A glutamate sits on one helix of a redox-active protein (C_GCAxxG_C_C family) from Porphyromonadaceae, placing a negative charge beside a run of hydrophobic side chains. That surface is the target for a 66-residue helical minibinder, whose variants are compared here one step at a time.

The target sequence: MVKSIDFFHAKPENWNCAQAVQKGFQQITGLTDEEIELQYRPKGGGRAEEGLCGALYAAEQIAKEKGLPSIKQEFIAKAGGCTCKCLKQELQFPCADSVNLAEELLTARLVEKLKGK

The starting binder: NELKEKFFILRKAYSNMIDAEIRKNGGRNTRRLRELRRMYKELKEMAKEKDYSIMRRRFKKFMKKL

Predicted complex (target, then binder):
């Protein structure tokens, strides 16, 4: 699987949005499935810091670890918000779309880094 | 190795662009969709190359197209 969305709720693990993003970028982060389970299971469903969207949270952690520019402001510009509550309850922005958007923005940052070399 | 990571990143980027193009144009086989698929296929073929020198040269040519 190349896309993060393919991991979202995949059986048998039933990964959440934060874990799906980490799985989609696992080849570049090097985190094990056990580390993703332990560290990112608690970050879904609005449980990340300040209620942040789990997909956005996970992508921001990867951006930080790789020295890439934050994707948060562009995520807000495109989705209309950044918290799980705002996206789901106010905007009706599906979690699957959050996973895809976070991946798109993070991937764009990685591509720009490749071009700068 | 580092080159394989770069192939992964680029394959992910083109997969995203292909999906977006399909959604935008209702699955029509546009010129852009054909070009995106050609680039994606080239990335897959380069990753199969067993001679590292040849793979590296092909990658450099690919990057000039971006």
């Amino acid at each position: 699987m190349v896309k993060s969305i393919d991991f979202f709720h995949a059986k048998p693990e039933n990964w959440n949005c934060a874990q799906a993003v980490q799985k989609g970028f696992q080849q570049i982060t090097g985190l094990t499935d056990e580390e993703i389970e332990l560290q990112y299971r608690p970050k879904g469903g609005g449980r990340a810091e300040e209620g942040l969207c789990g997909a956005l949270y996970a992508a921001e952690q990867i951006a930080k670890e790789k020295g890439l520019p934050s994707i948060k402001q562009e995520f807000i510009a495109k989705a209309g918000g950044c918290t799980c509550k705002c996206l789901k309850q106010e905007l009706q922005f599906p979690c699957a779309d959050s996973v895809n958007l976070a991946e798109e923005l993070l991937t764009a940052r990685l591509v720009e880094k490749l071009k700068g070399k | 190795n580092e080159l394989k990571e770069k192939f992964f990143i680029l394959r992910k980027a083109y997969s995203n662009m292909i999906d977006a193009e399909i959604r935008k144009n209702g699955g029509r086989n546009t010129r852009r969709l054909r070009e995106l698929r050609r680039m994606y296929k080239e990335l897959k073929e380069m990753a199969k190359e067993k001679d590292y020198s040849i793979m590296r040269r092909r990658f450099k040519k690919f990057m000039k197209k971006l």

Every structure and outcome below is computed, and nothing has been measured in a lab.

The binder's first helix lies across the site. Its K12 pairs with that glutamate, target E103, while its F8 rests against target Q27 and I28, and its I9 meets target L110, V111 and L114. Each step modifies the current lead, the best design up to that point. Substitutions always refer to the binder.

## Aspartate at position 8

What does F8→D do? It is predicted to be strongly deleterious. The phenylalanine ring covers target Q27 and I28, whereas aspartate touches only target M1, and binder E5 also loses I28. New contacts elsewhere do not compensate, probably because a small charged group cannot replace a broad nonpolar face.

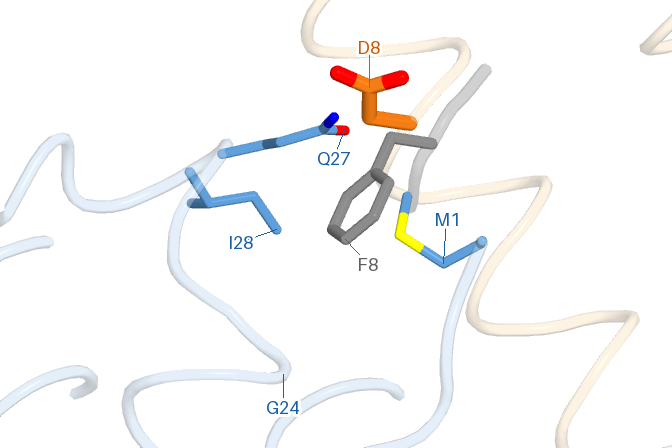
F8→D near target M1, G24, Q27 and I28, with the old side chain in gray, the new one in orange and target residues in blue. The close-ups each come from a single predicted structure, whose polar contacts are dashed; some don't hold up in repeat predictions, and the text doesn't count them.

## Arginine at position 9

How does I9→R fare? The variant is predicted to bind far worse. Isoleucine nestles among target L110, V111 and L114, but with arginine the binder has no reliable placement. The likely cause is the cost of burying a long, charged side chain in an oily patch.

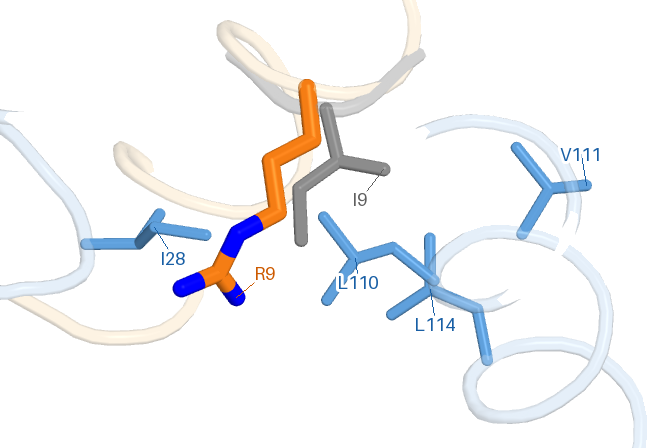
I9→R laid onto the earlier design's pose, beside target I28, L110, V111 and L114.

## Isoleucine at position 12

What follows from K12→I? Predicted binding is worse. Lysine forms a salt bridge with target E103 and hydrogen bonds to the backbone of target V2 and G24. Isoleucine still lies against target F25, E103 and T107 but cannot make those polar bonds, which suggests that the charged tip matters.

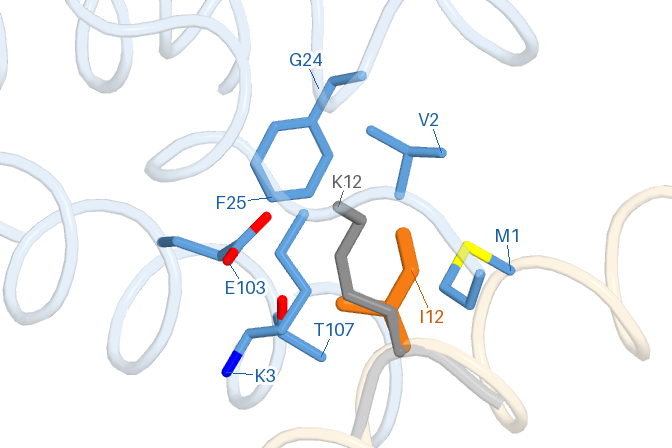
K12→I among target V2, G24, F25, E103 and T107.

## Positions 6 and 16

What happens with K6→L + N16→K? The pair is predicted to be highly deleterious. Beforehand, binder K6 leans on target L114, and N16 only grazes target K3, E103, E104 and T107. Afterward the modelled complex is too uncertain to interpret, so neither substitution can be blamed alone.

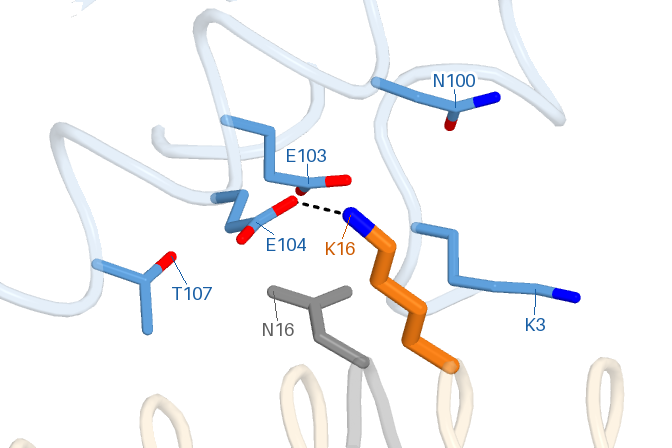
N16→K near target K3, N100, E103, E104 and T107.

## Aspartate at position 5

Does E5→D make a difference? It is predicted to be beneficial, and this variant becomes the current lead. Aspartate keeps the contact with target I28 and adds a hydrogen bond to target Q27, as does the backbone of binder K4. With the charge unchanged, the shorter side chain may simply let this end of the helix settle better.

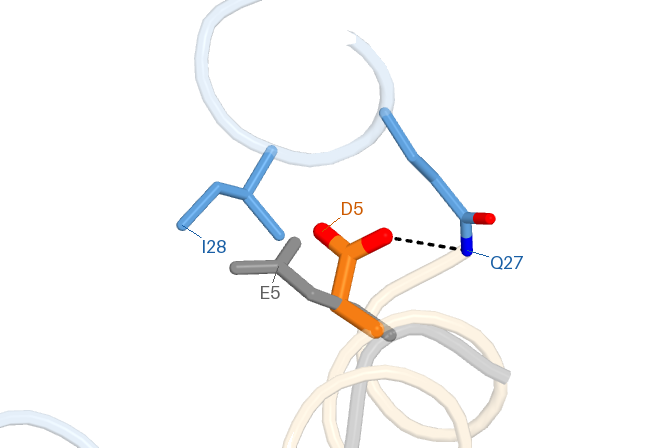
E5→D beside target Q27 and I28.

## Leucine at position 16

What about N16→L? The design is predicted to bind better, so leucine is carried forward. Where asparagine hardly reached the surface, leucine packs against target K3, E103 and T107, although the hydrogen bond from binder D5 to target Q27 disappears. Even charged residues have nonpolar stems, and leucine plausibly gains by covering them.

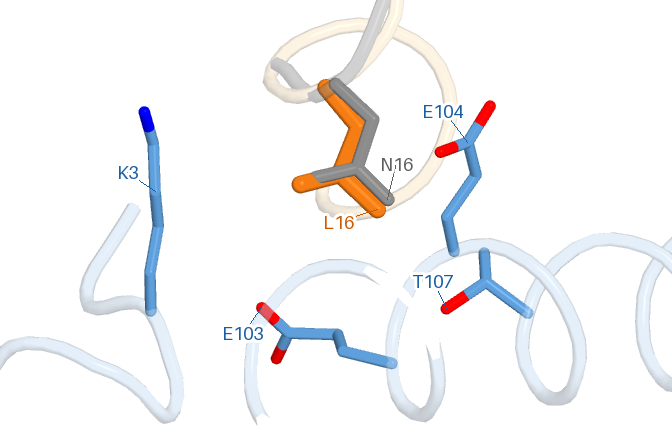
N16→L with target K3, E103, E104 and T107.

## Positions 9 and 12

How does the current lead respond to I9→F + K12→I? It is predicted to bind much worse. No dependable arrangement replaces the hydrophobic contacts of I9 and the salt bridge from K12 to target E103. K12→I was already unfavorable alone, and a bulky ring at position 9 may add crowding, though that is not tested separately.

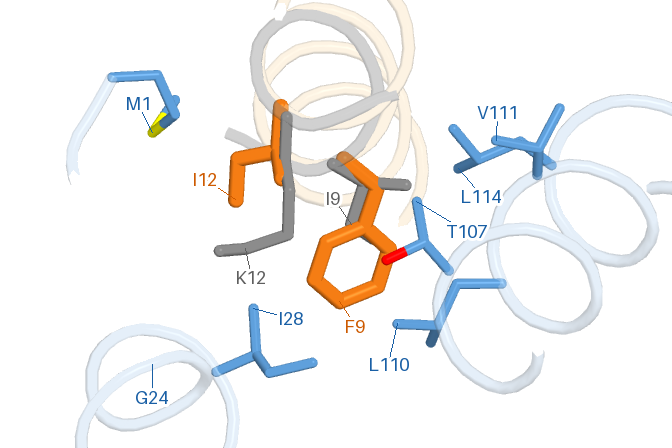
I9→F + K12→I laid onto the earlier design's pose, near target G24, T107, L110, V111 and L114.

## Positions 8 and 66

Where does F8→I + L66→Y land? This combination is predicted to be strongly deleterious. Isoleucine retains target Q27 and I28 but gives up the ring's contacts with M1 and F25, and binder K4, D5 and K12 lose contacts too. At the binder's tail, tyrosine meets target V111 and K115, where leucine only brushed K115. The lost ring looks the likelier cause, but the effects are entangled.

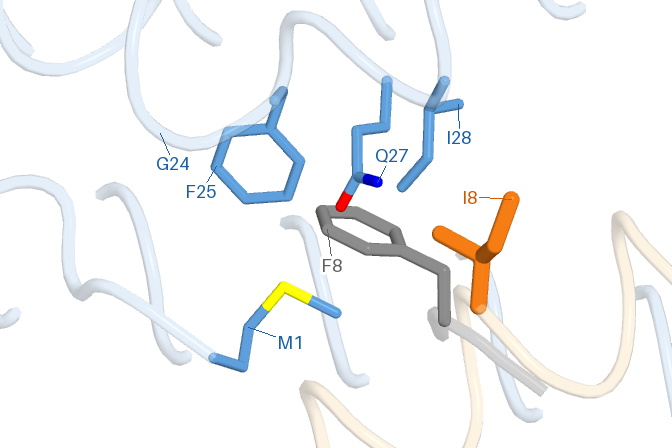
F8→I beside target M1, G24, F25, Q27 and I28.

## Methionine at position 9

What is the effect of I9→M? Binding is predicted to be far worse. Methionine still reaches target L110 and L114 but loses V111. Hydrophobicity alone seems insufficient here: the compact, branched isoleucine probably fills this patch in a way that a flexible, unbranched chain does not.

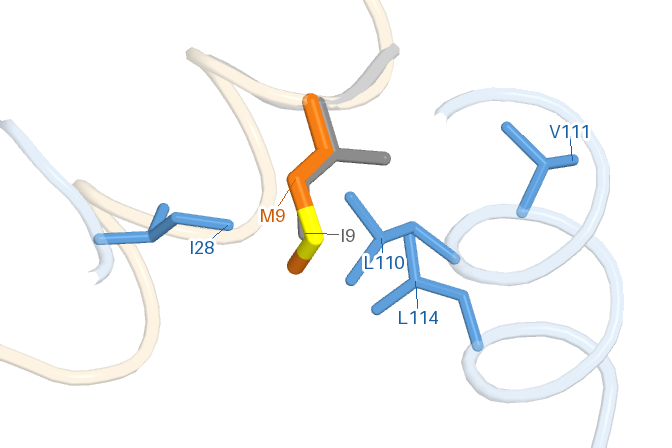
I9→M among target I28, L110, V111 and L114.

## Positions 6 and 7

How does K6→D + F7→L turn out? The pair is predicted to be beneficial, and both substitutions join the current lead. Aspartate preserves the contact with target L114 and forms a salt bridge with target K117, which now also pairs with binder E2. Position 7 has no lasting target contact either way. Replacing a positive charge with a negative one near K117 is an appealing explanation, although neither substitution is tested alone.

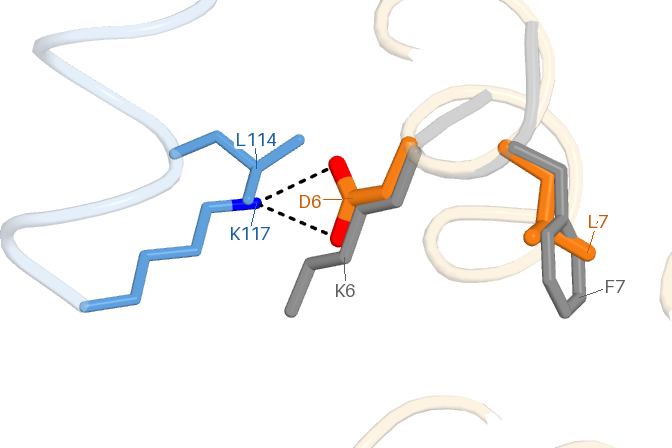
K6→D + F7→L with target L114 and K117.

## Positions 53 and 59

What does S53→E + F59→S do in the binder's third helix? The variant is predicted to bind worse. Position 53 makes no consistent target contact before or after. F59, however, rests on target L114, and serine loses that contact while binder I9 also parts from L114. The ring may buttress the main interface, though a contribution from S53→E cannot be excluded.

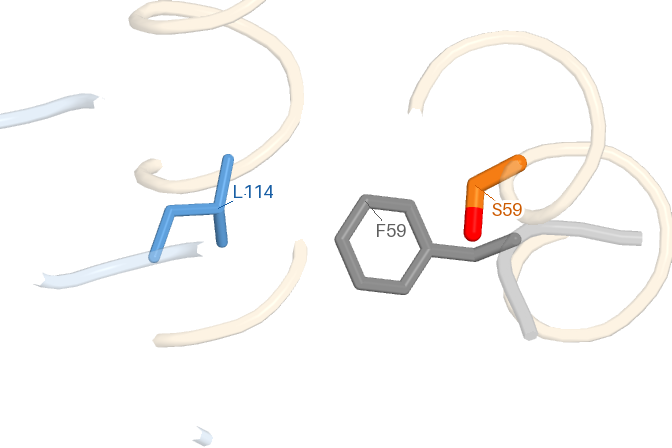
F59→S beside target L114.

## Isoleucine at position 16

Does L16→I change the picture? It is predicted to be neutral, and leucine stays. Isoleucine keeps target E103 and T107 while trading K3 for E104. This spot apparently accepts either shape of a medium-sized hydrophobic side chain.

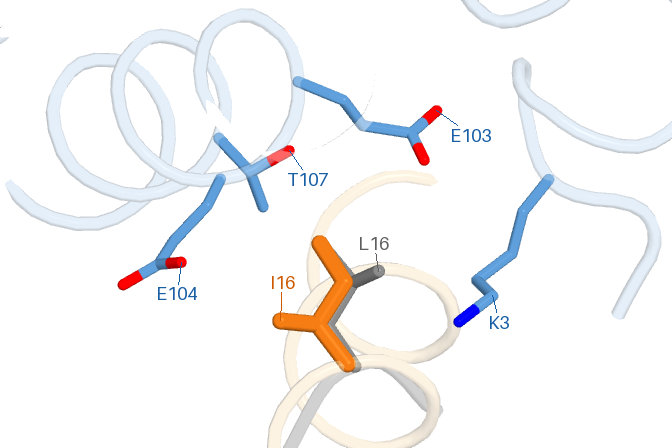
L16→I near target K3, E103, E104 and T107.

## Serine at position 13

What comes of A13→S? Predicted binding is about the same, so the current lead keeps alanine. Both side chains only skim target T107 and V111, presumably leaving the added hydroxyl little to gain or disrupt.

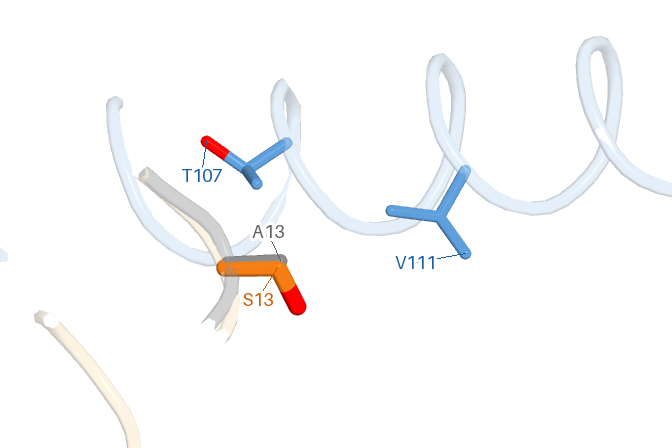
A13→S with target T107 and V111.

## Tryptophan at position 8

How does F8→W compare? The substitution is predicted to be neutral and is not adopted. The larger ring keeps target M1, Q27 and I28 and adds G24 and F25. Nearby hydrogen bonds rearrange, and binder K12 loses its packing against target E103. Gains and losses may cancel, with either aromatic ring covering enough of the patch.

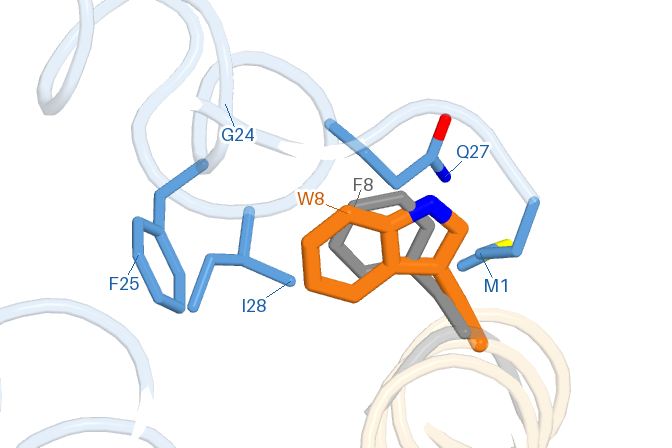
F8→W among target M1, G24, F25, Q27 and I28.

## Lysine at position 10

What does L10→K bring? It is predicted to be deleterious. Lysine touches target L114 just as leucine does, but binder M63 loses target K115. The contacts explain little beyond that, though a new positive charge may be unwelcome near the target's lysine-rich end.

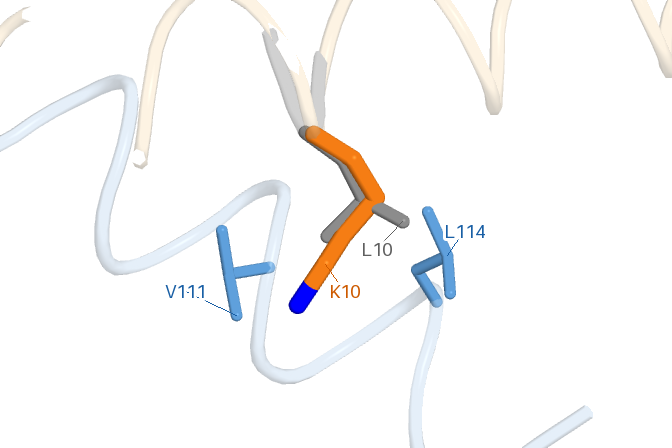
L10→K beside target V111 and L114.

## Positions 8 and 11

What happens with F8→I + R11→K? The design is predicted to bind worse. Lysine maintains arginine's contact with target M1, but isoleucine no longer reaches M1 as the ring did. Binder K4 loses its backbone hydrogen bond to target Q27, and D5 loses target I28. These losses echo the earlier F8→I pairing, pointing toward position 8 without isolating it.

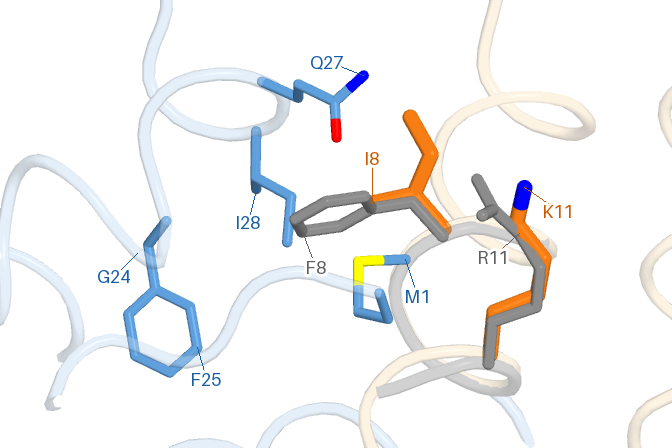
F8→I + R11→K near target M1, G24, F25, Q27 and I28.

## What this target wants

The best design overall carries E5→D + K6→D + F7→L + N16→L. It is predicted to bind far better than the start, with a confidently modelled interface.

Its sequence: NELKDDLFILRKAYSLMIDAEIRKNGGRNTRRLRELRRMYKELKEMAKEKDYSIMRRRFKKFMKKL

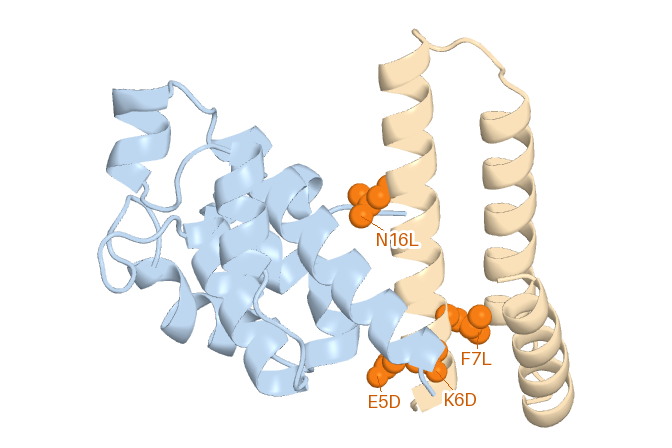
The whole final complex, with the target in pale blue, the binder in pale orange and the side chains that differ from the start as orange spheres.

The predictions favor an interface built around binder positions 8, 9 and 12. They call for an aromatic ring at 8 over target M1, Q27 and I28, isoleucine at 9 against target L110, V111 and L114, and lysine at 12 reaching target E103 and the G24 backbone.

Around that core, they favor leucine or isoleucine at binder position 16 and aspartate at 5. Aspartate at 6, tested together with leucine at 7, complements target K117. Binder L10, F59 and M63 give target L114 a hydrophobic surround, while binder D19 pairs with target K3.

The changes to avoid are aspartate at 8, arginine or methionine at 9, lysine at 10 and isoleucine at 12. Paired substitutions also cast doubt on isoleucine at 8, phenylalanine at 9, lysine at 16 and serine at 59. On this surface, the predictions reward a side chain whose shape and charge suit its own patch, and extra contact alone does not guarantee a gain.